Edits to a nanobody designed against a SWIM-type domain-containing protein

The target, a SWIM-type domain-containing protein from Candidatus Aenigmatarchaeota archaeon: MVSKKVKEKGLEIFKEGKVKKEFETSRRIHFSVVGETETHFVIYDKQTKKFDCDCTYMTLHRKICSHALAAKYFLEKSKEKPL

The starting nanobody, numbered sequentially along its chain: QVQLVESGGGLVQAGDSLRLSCAASGRTDGPYFEGWFRQALGKEREFVAVISSSGSETYYTDSVKGRFTISRDNAKNTVYLQMNSLKPEDTAVYYCARIVLNDNPGPYGGLFYIYWGQGTQVTVSS

Structure prediction before any mutation:
């Protein structure tokens, strides 16, 4: 269950254009996400459907962080077809 | 337990070439990517290039495609970045990185870990 604060922050990061897809392999998508103090790296594993981030939040709390959620929003929008 | 040491940085002119080296010590038992990120003064660190541990896969950021080539020499445990047709916008501290991947992570976290080198300065004057 994602908290309201984390969801709102993740959406804000995404809307501010702070997510970049760096490269994609057969199994994973690698993102960079500009955070408040530094850039964080996020990986999406296409096989397990899981996100991870190098930030302290996910390792400390064992919950999705706003950076990973921003990358999730980015990925969701990239699946929408252009006209 | 992995240490990465970059070398080969310096001051060059636009249009010049430069070759960076990243010598690694220590082992990674599973698959990993190794390569380069860079950070220009006042900017965020950005991805440049990576090569898979097998050497079979390479990935580049768009701005360096066709100019930079990443390669590895497994006998020397070293990764190289050949940088051709350098531009002033390539000026940055270049960091070697090893991205260790976990194929069987737990419920949260544990998908990857990154080892970083200390960086080497590349300056391209116009």
């Amino acid at each position: 269950m994602v908290s309201k604060k984390v969801k709102e922050k993740g959406l804000e990061i995404f809307k501010e254009g702070k997510v970049k897809k760096e490269f994609e392999t057969s199994r994973r998508i690698h993102f960079s996400v500009v955070g408040e103090t530094e850039t964080h790296f996020v990986i999406y594993d296409k096989q397990t459907k899981k996100f991870d981030c190098d930030c302290t939040y996910m390792t400390l709390h064992r919950k999705i962080c706003s950076h990973a959620l921003a990358a999730k929003y980015f990925l969701e929008k990239s699946k929408e077809k252009p006209l | 337990q992995v240490q990465l040491v970059e070398s080969g940085g310096g001051l060059v002119q636009a249009g010049d070439s430069l070759r960076l080296s990243c010598a690694a010590s220590g082992r990674t038992d599973g698959p990993y990517f190794e390569g380069w990120f860079r950070q220009a003064l006042g900017k965020e660190r950005e991805f440049v290039a990576v090569i898979s541990s097998s050497g079979s896969e390479t990935y580049y950021t768009d701005s360096v495609k066709g100019r930079f080539t990443i390669s590895r020499d497994n006998a020397k445990n070293t990764v190289y970045l050949q940088m051709n047709s350098l531009k002033p916008e390539d000026t940055a501290v270049y960091y070697c990185a090893r991205i260790v991947l976990n194929d069987n992570p737990g419920p949260y976290g544990g998908l990857f870990y990154i080892y970083w080198g200390q960086g080497t300065q590349v300056t391209v004057s116009s």

All structures and binding effects described here are computed predictions, and none has been measured.

1. The first variant changes L to S at position 101 and L to P at position 111, both in the binder's CDR3. It is expected to bind about as well as the starting design, which remains the parent. S101 hydrogen-bonds to target R28, which the leucine touched. P111, lacking a backbone NH, loses the hydrogen bond to target D52 and has no lasting contact. The binder shifts and gains hydrogen bonds to target E22 and S26, which may compensate.

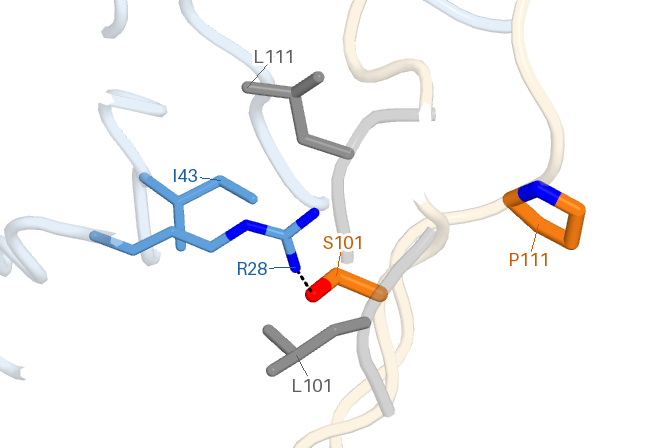
L to S at 101 and L to P at 111 near target R28 and I43, with the old binder overlaid on the new pose, old side chains gray, new ones orange and target residues blue. Throughout, dashed lines are the polar contacts of just the one model drawn; the discussion ignores those that don't recur across predictions.

2. With F to T at position 112 and I to K at position 114, both in CDR3, a weaker binder is expected. F112 covers target F41, I43, D52, C53 and D54, whereas the small threonine reaches only I43. K114 still touches F41, but brings a charge to an aromatic surface. Either edit could be responsible, and neither is kept.

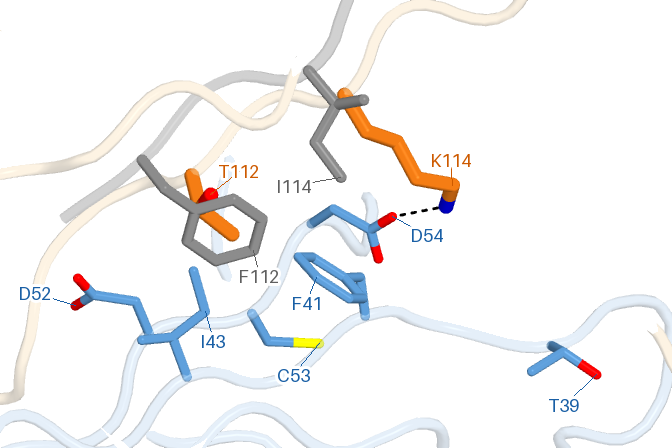
F to T at 112 and I to K at 114, with target F41, I43 and D52 to D54.

3. CDR3 receives P to R at position 105 and F to D at position 112. This variant is expected to be a weaker binder and is dropped. The proline only grazes target K50; in a shifted pose, R105 forms a salt bridge with target D52 but lies near the like-charged R62. D112 loses the phenylalanine's contacts, plausibly because a carboxylate suits neither the hydrophobic F41 and I43 nor the acidic D52 and D54.

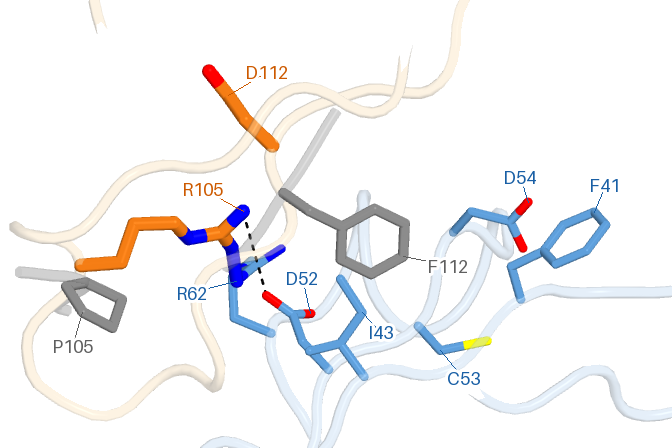
P to R at 105 and F to D at 112, with target F41, I43, D52, D54 and R62.

4. A single edit, L to F at position 101, leaves predicted binding about the same, and the parent stands. The ring extends the leucine's contact with target R28 to H30 and I43. Meanwhile, binder D103 loses its backbone hydrogen bond to target R27 and binder F112 leaves target F41, perhaps cancelling the gain.

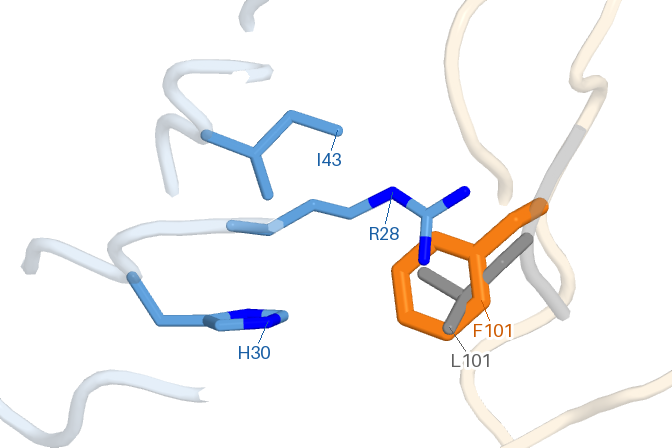
L to F at 101, with target R28, H30 and I43.

5. Combining Y to V at position 59, in CDR2, with F to W at position 112 is expected to give a weaker binder. Y59 lies along target F23, E24 and T25, but valine reaches only T25. W112 keeps most of the phenylalanine's contacts, though not C53, and binder L111 loses its backbone hydrogen bond to target D52. The effects cannot be separated, and both edits are discarded.

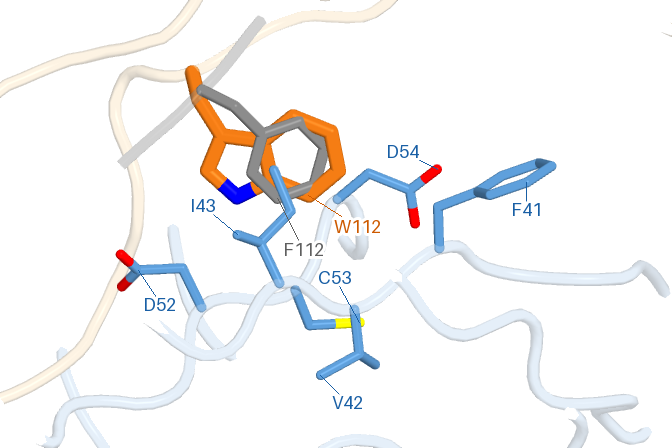
F to W at 112, with target F41, I43 and D52 to D54.

6. The variant with L to Y at position 101 is expected to be a stronger binder and becomes the parent. Like phenylalanine, tyrosine lies against target R28, H30 and I43, at the same cost to binder D103 and F112. It also hydrogen-bonds to H30, which binder I99 now touches. Comparison with variant 4 suggests that the hydroxyl supplies the advantage.

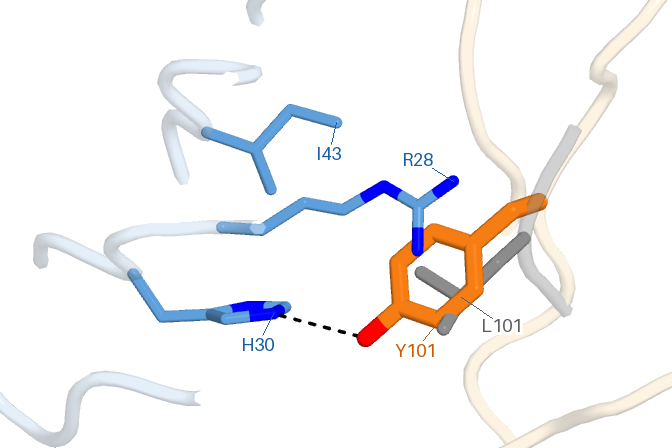
L to Y at 101, with target R28, H30 and I43.

7. Here Y to F at position 101 accompanies L to R at position 111. No clear change in binding is expected, so the parent is retained. F101 loses the hydrogen bond to target H30. R111 gives up target I43 but keeps K50 and the backbone hydrogen bond to D52. New hydrogen bonds to target E22 and S26 may offset the missing hydroxyl, which is evidently not indispensable.

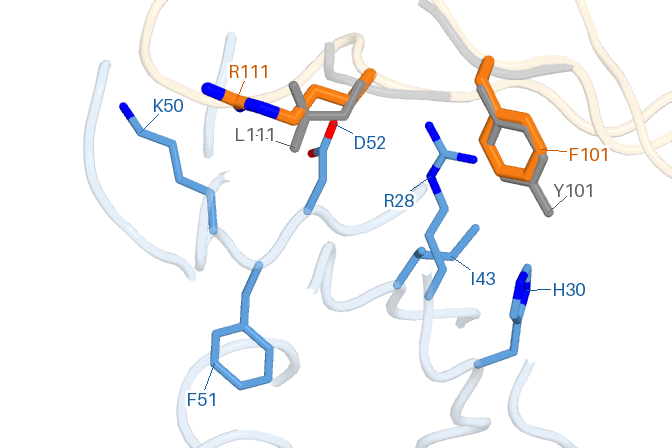
Y to F at 101 and L to R at 111, with target R28, H30, I43 and K50 to D52.

8. Pairing F to G at position 33, in CDR1, with Y to F at position 101 yields what is expected to be a weaker binder. Glycine has no side chain to replace the ring against target T25 and may loosen the loop. F101 again lacks the hydrogen bond to target H30. Both losses may contribute, and neither edit is carried forward.

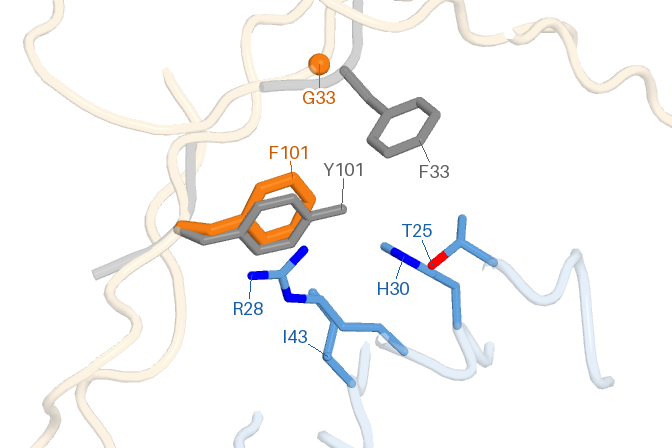
F to G at 33 and Y to F at 101, with target T25, R28, H30 and I43.

9. The edit V to H at position 50, in CDR2, is expected to make a much weaker binder and is rejected. Both residues touch target F23 and no other contact changes, so the contacts alone do not explain the drop. A larger, polar ring may fit poorly where a compact hydrophobic side chain meets F23.

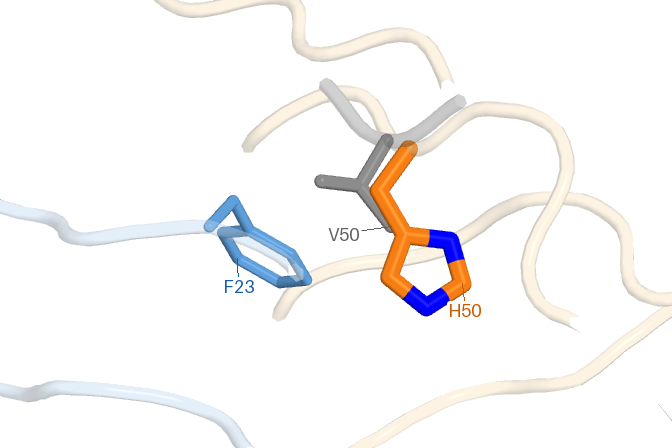
V to H at 50, with target F23.

10. This variant carries S to E at position 53, in CDR2, and G to P at position 110, in CDR3. It is expected to be a stronger binder and replaces the parent. Neither residue at 53 has a lasting target contact, and proline, like glycine, only brushes target D52. Binder D103, however, regains its backbone hydrogen bond to target R27. Proline may stiffen CDR3 favorably, but neither edit is tested alone.

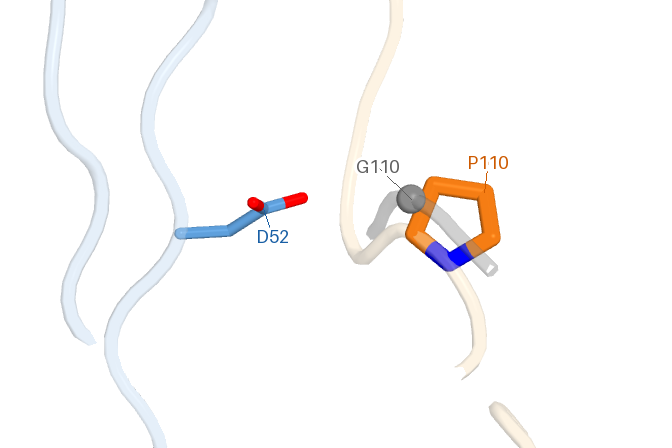
G to P at 110, with target D52.

11. After S to D at position 54, in CDR2, expected binding is essentially unchanged, and the edit is not kept. Neither side chain engages the target, so the added charge appears to find no partner.

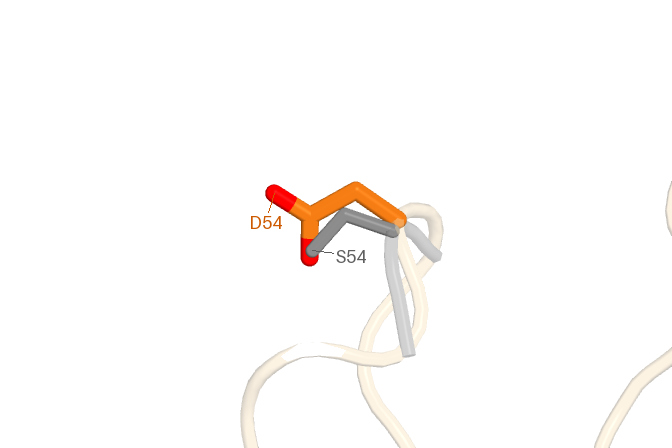
S to D at 54, with no target residue near enough to be drawn.

12. CDR3 takes Y to D at position 108 and Y to K at position 113. A stronger binder is expected, and this becomes the parent. Where Y108 rests against target R62, D108 makes a backbone hydrogen bond to it. Its negative charge may also suit the arginine, although no salt bridge appears. Position 113 stays out of steady contact, but an indirect contribution from the lysine cannot be excluded.

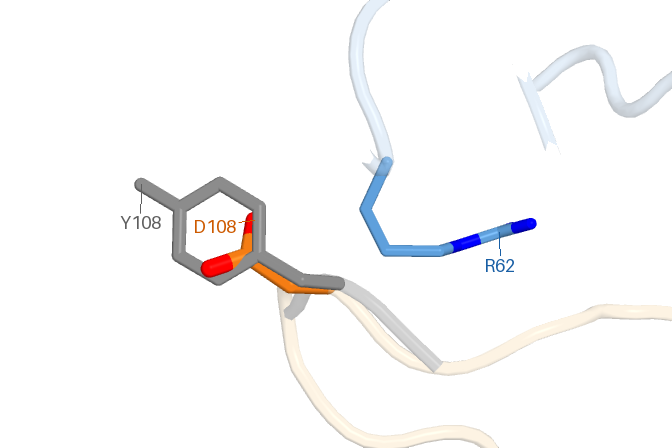
Y to D at 108, with target R62.

13. With V to L at position 50 and P to R at position 110, the variant is expected to be a weaker binder and is set aside. P110 only skims target D52 and R62, whereas R110 forms a salt bridge with D52, touches M58 and hydrogen-bonds to C53 and T59. However, binder D108 loses its bond to R62. L50 still meets target F23, but binder Y59 leaves E24. Extra bulk at 50 would fit variant 9, though the arginine may share responsibility.

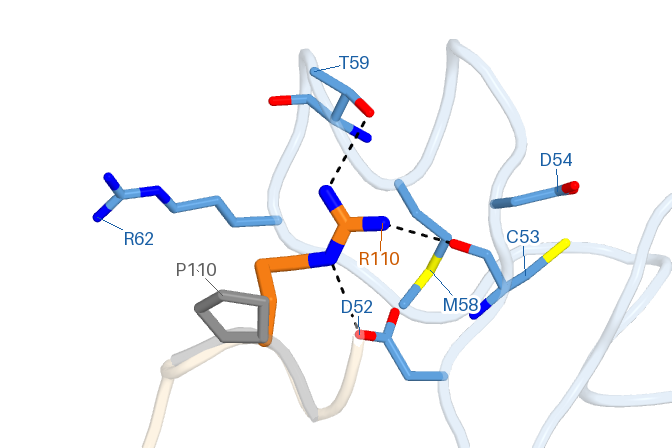
P to R at 110, with target D52, C53, M58, T59 and R62.

14. The edit Y to R at position 59 is expected to give a comparable binder, and the parent stays. Arginine keeps the contact with target F23 and trades those with E24 and T25 for a hydrogen bond to the E24 backbone. A long side chain seems able to stand in for the ring.

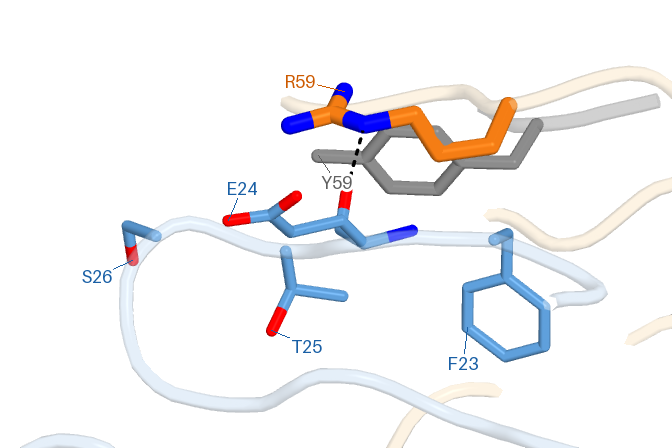
Y to R at 59, with target F23 to S26.

15. For P to L at position 110, predicted binding is about level with the parent, which is retained. Leucine makes fuller contact with target R62, and binder G109 gains a backbone hydrogen bond to that residue. These gains may balance a loss of rigidity, or proline may simply matter little here.

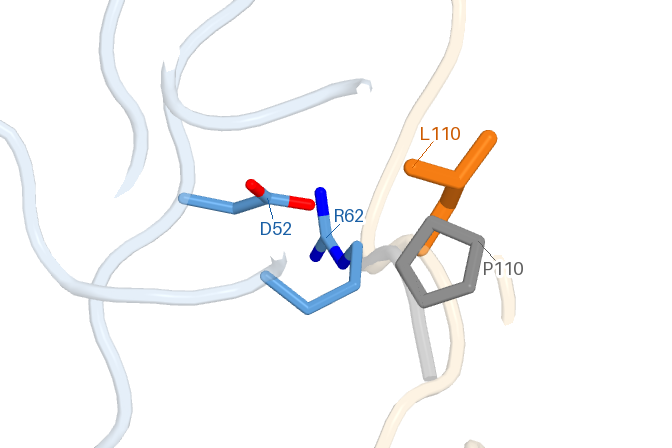
P to L at 110, with target D52 and R62.

16. The variant with L to Y at position 111 is expected to be a weaker binder and is not adopted. Tyrosine keeps target K50 and the backbone hydrogen bond to D52 but loses F51. Binder P105 leaves target T48, and the backbone hydrogen bonds from binder P107 to K50 and binder E44 to T39 disappear. The broad, rigid ring may displace the neighboring loop in a way that proline and arginine do not.

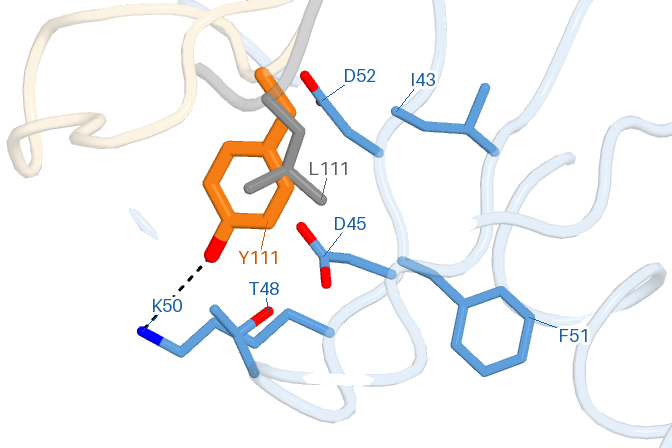
L to Y at 111, with target T48 and K50 to D52.

The best design overall is variant 12, which carries E53, Y101, D108, P110 and K113. It is expected to be a much stronger binder than the starting design, and its interface is predicted with confidence.

Its sequence: QVQLVESGGGLVQAGDSLRLSCAASGRTDGPYFEGWFRQALGKEREFVAVISESGSETYYTDSVKGRFTISRDNAKNTVYLQMNSLKPEDTAVYYCARIVYNDNPGPDGPLFKIYWGQGTQVTVSS

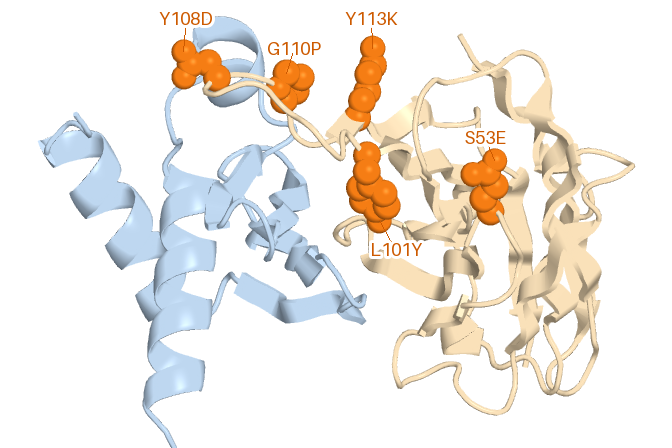
The final complex, with the target pale blue, the binder pale orange and side chains that differ from the start as orange spheres.

The predictions favor a binder that covers the target's exposed strands with hydrophobic and aromatic side chains. Around target F23 and T25, these are binder F33, F47, a compact V50 and a far-reaching residue at 59, either tyrosine or arginine. Target F41 is covered by binder F37, I114 and W116, with E44 hydrogen-bonding to target T39 nearby.

In CDR3, the predictions favor tyrosine at 101, lying against target R28 and hydrogen-bonding to H30, and an acidic D103 paired with target R27 and R28. Binder L111 follows the target strand from K50 to D52, and F112 spans I43 and D52 to D54. The combinations E53 with P110 and D108 with K113 are favored as pairs, with D108 bonding to target R62 through the backbone.

The clearest edits to avoid are histidine at 50 and tyrosine at 111. Replacing F112, removing the ring at 33, shortening residue 59 and placing leucine at 50 also look unfavorable, although each appears only alongside another edit. Added contacts, even a salt bridge to target D52, do not by themselves improve predicted binding when established ones are lost.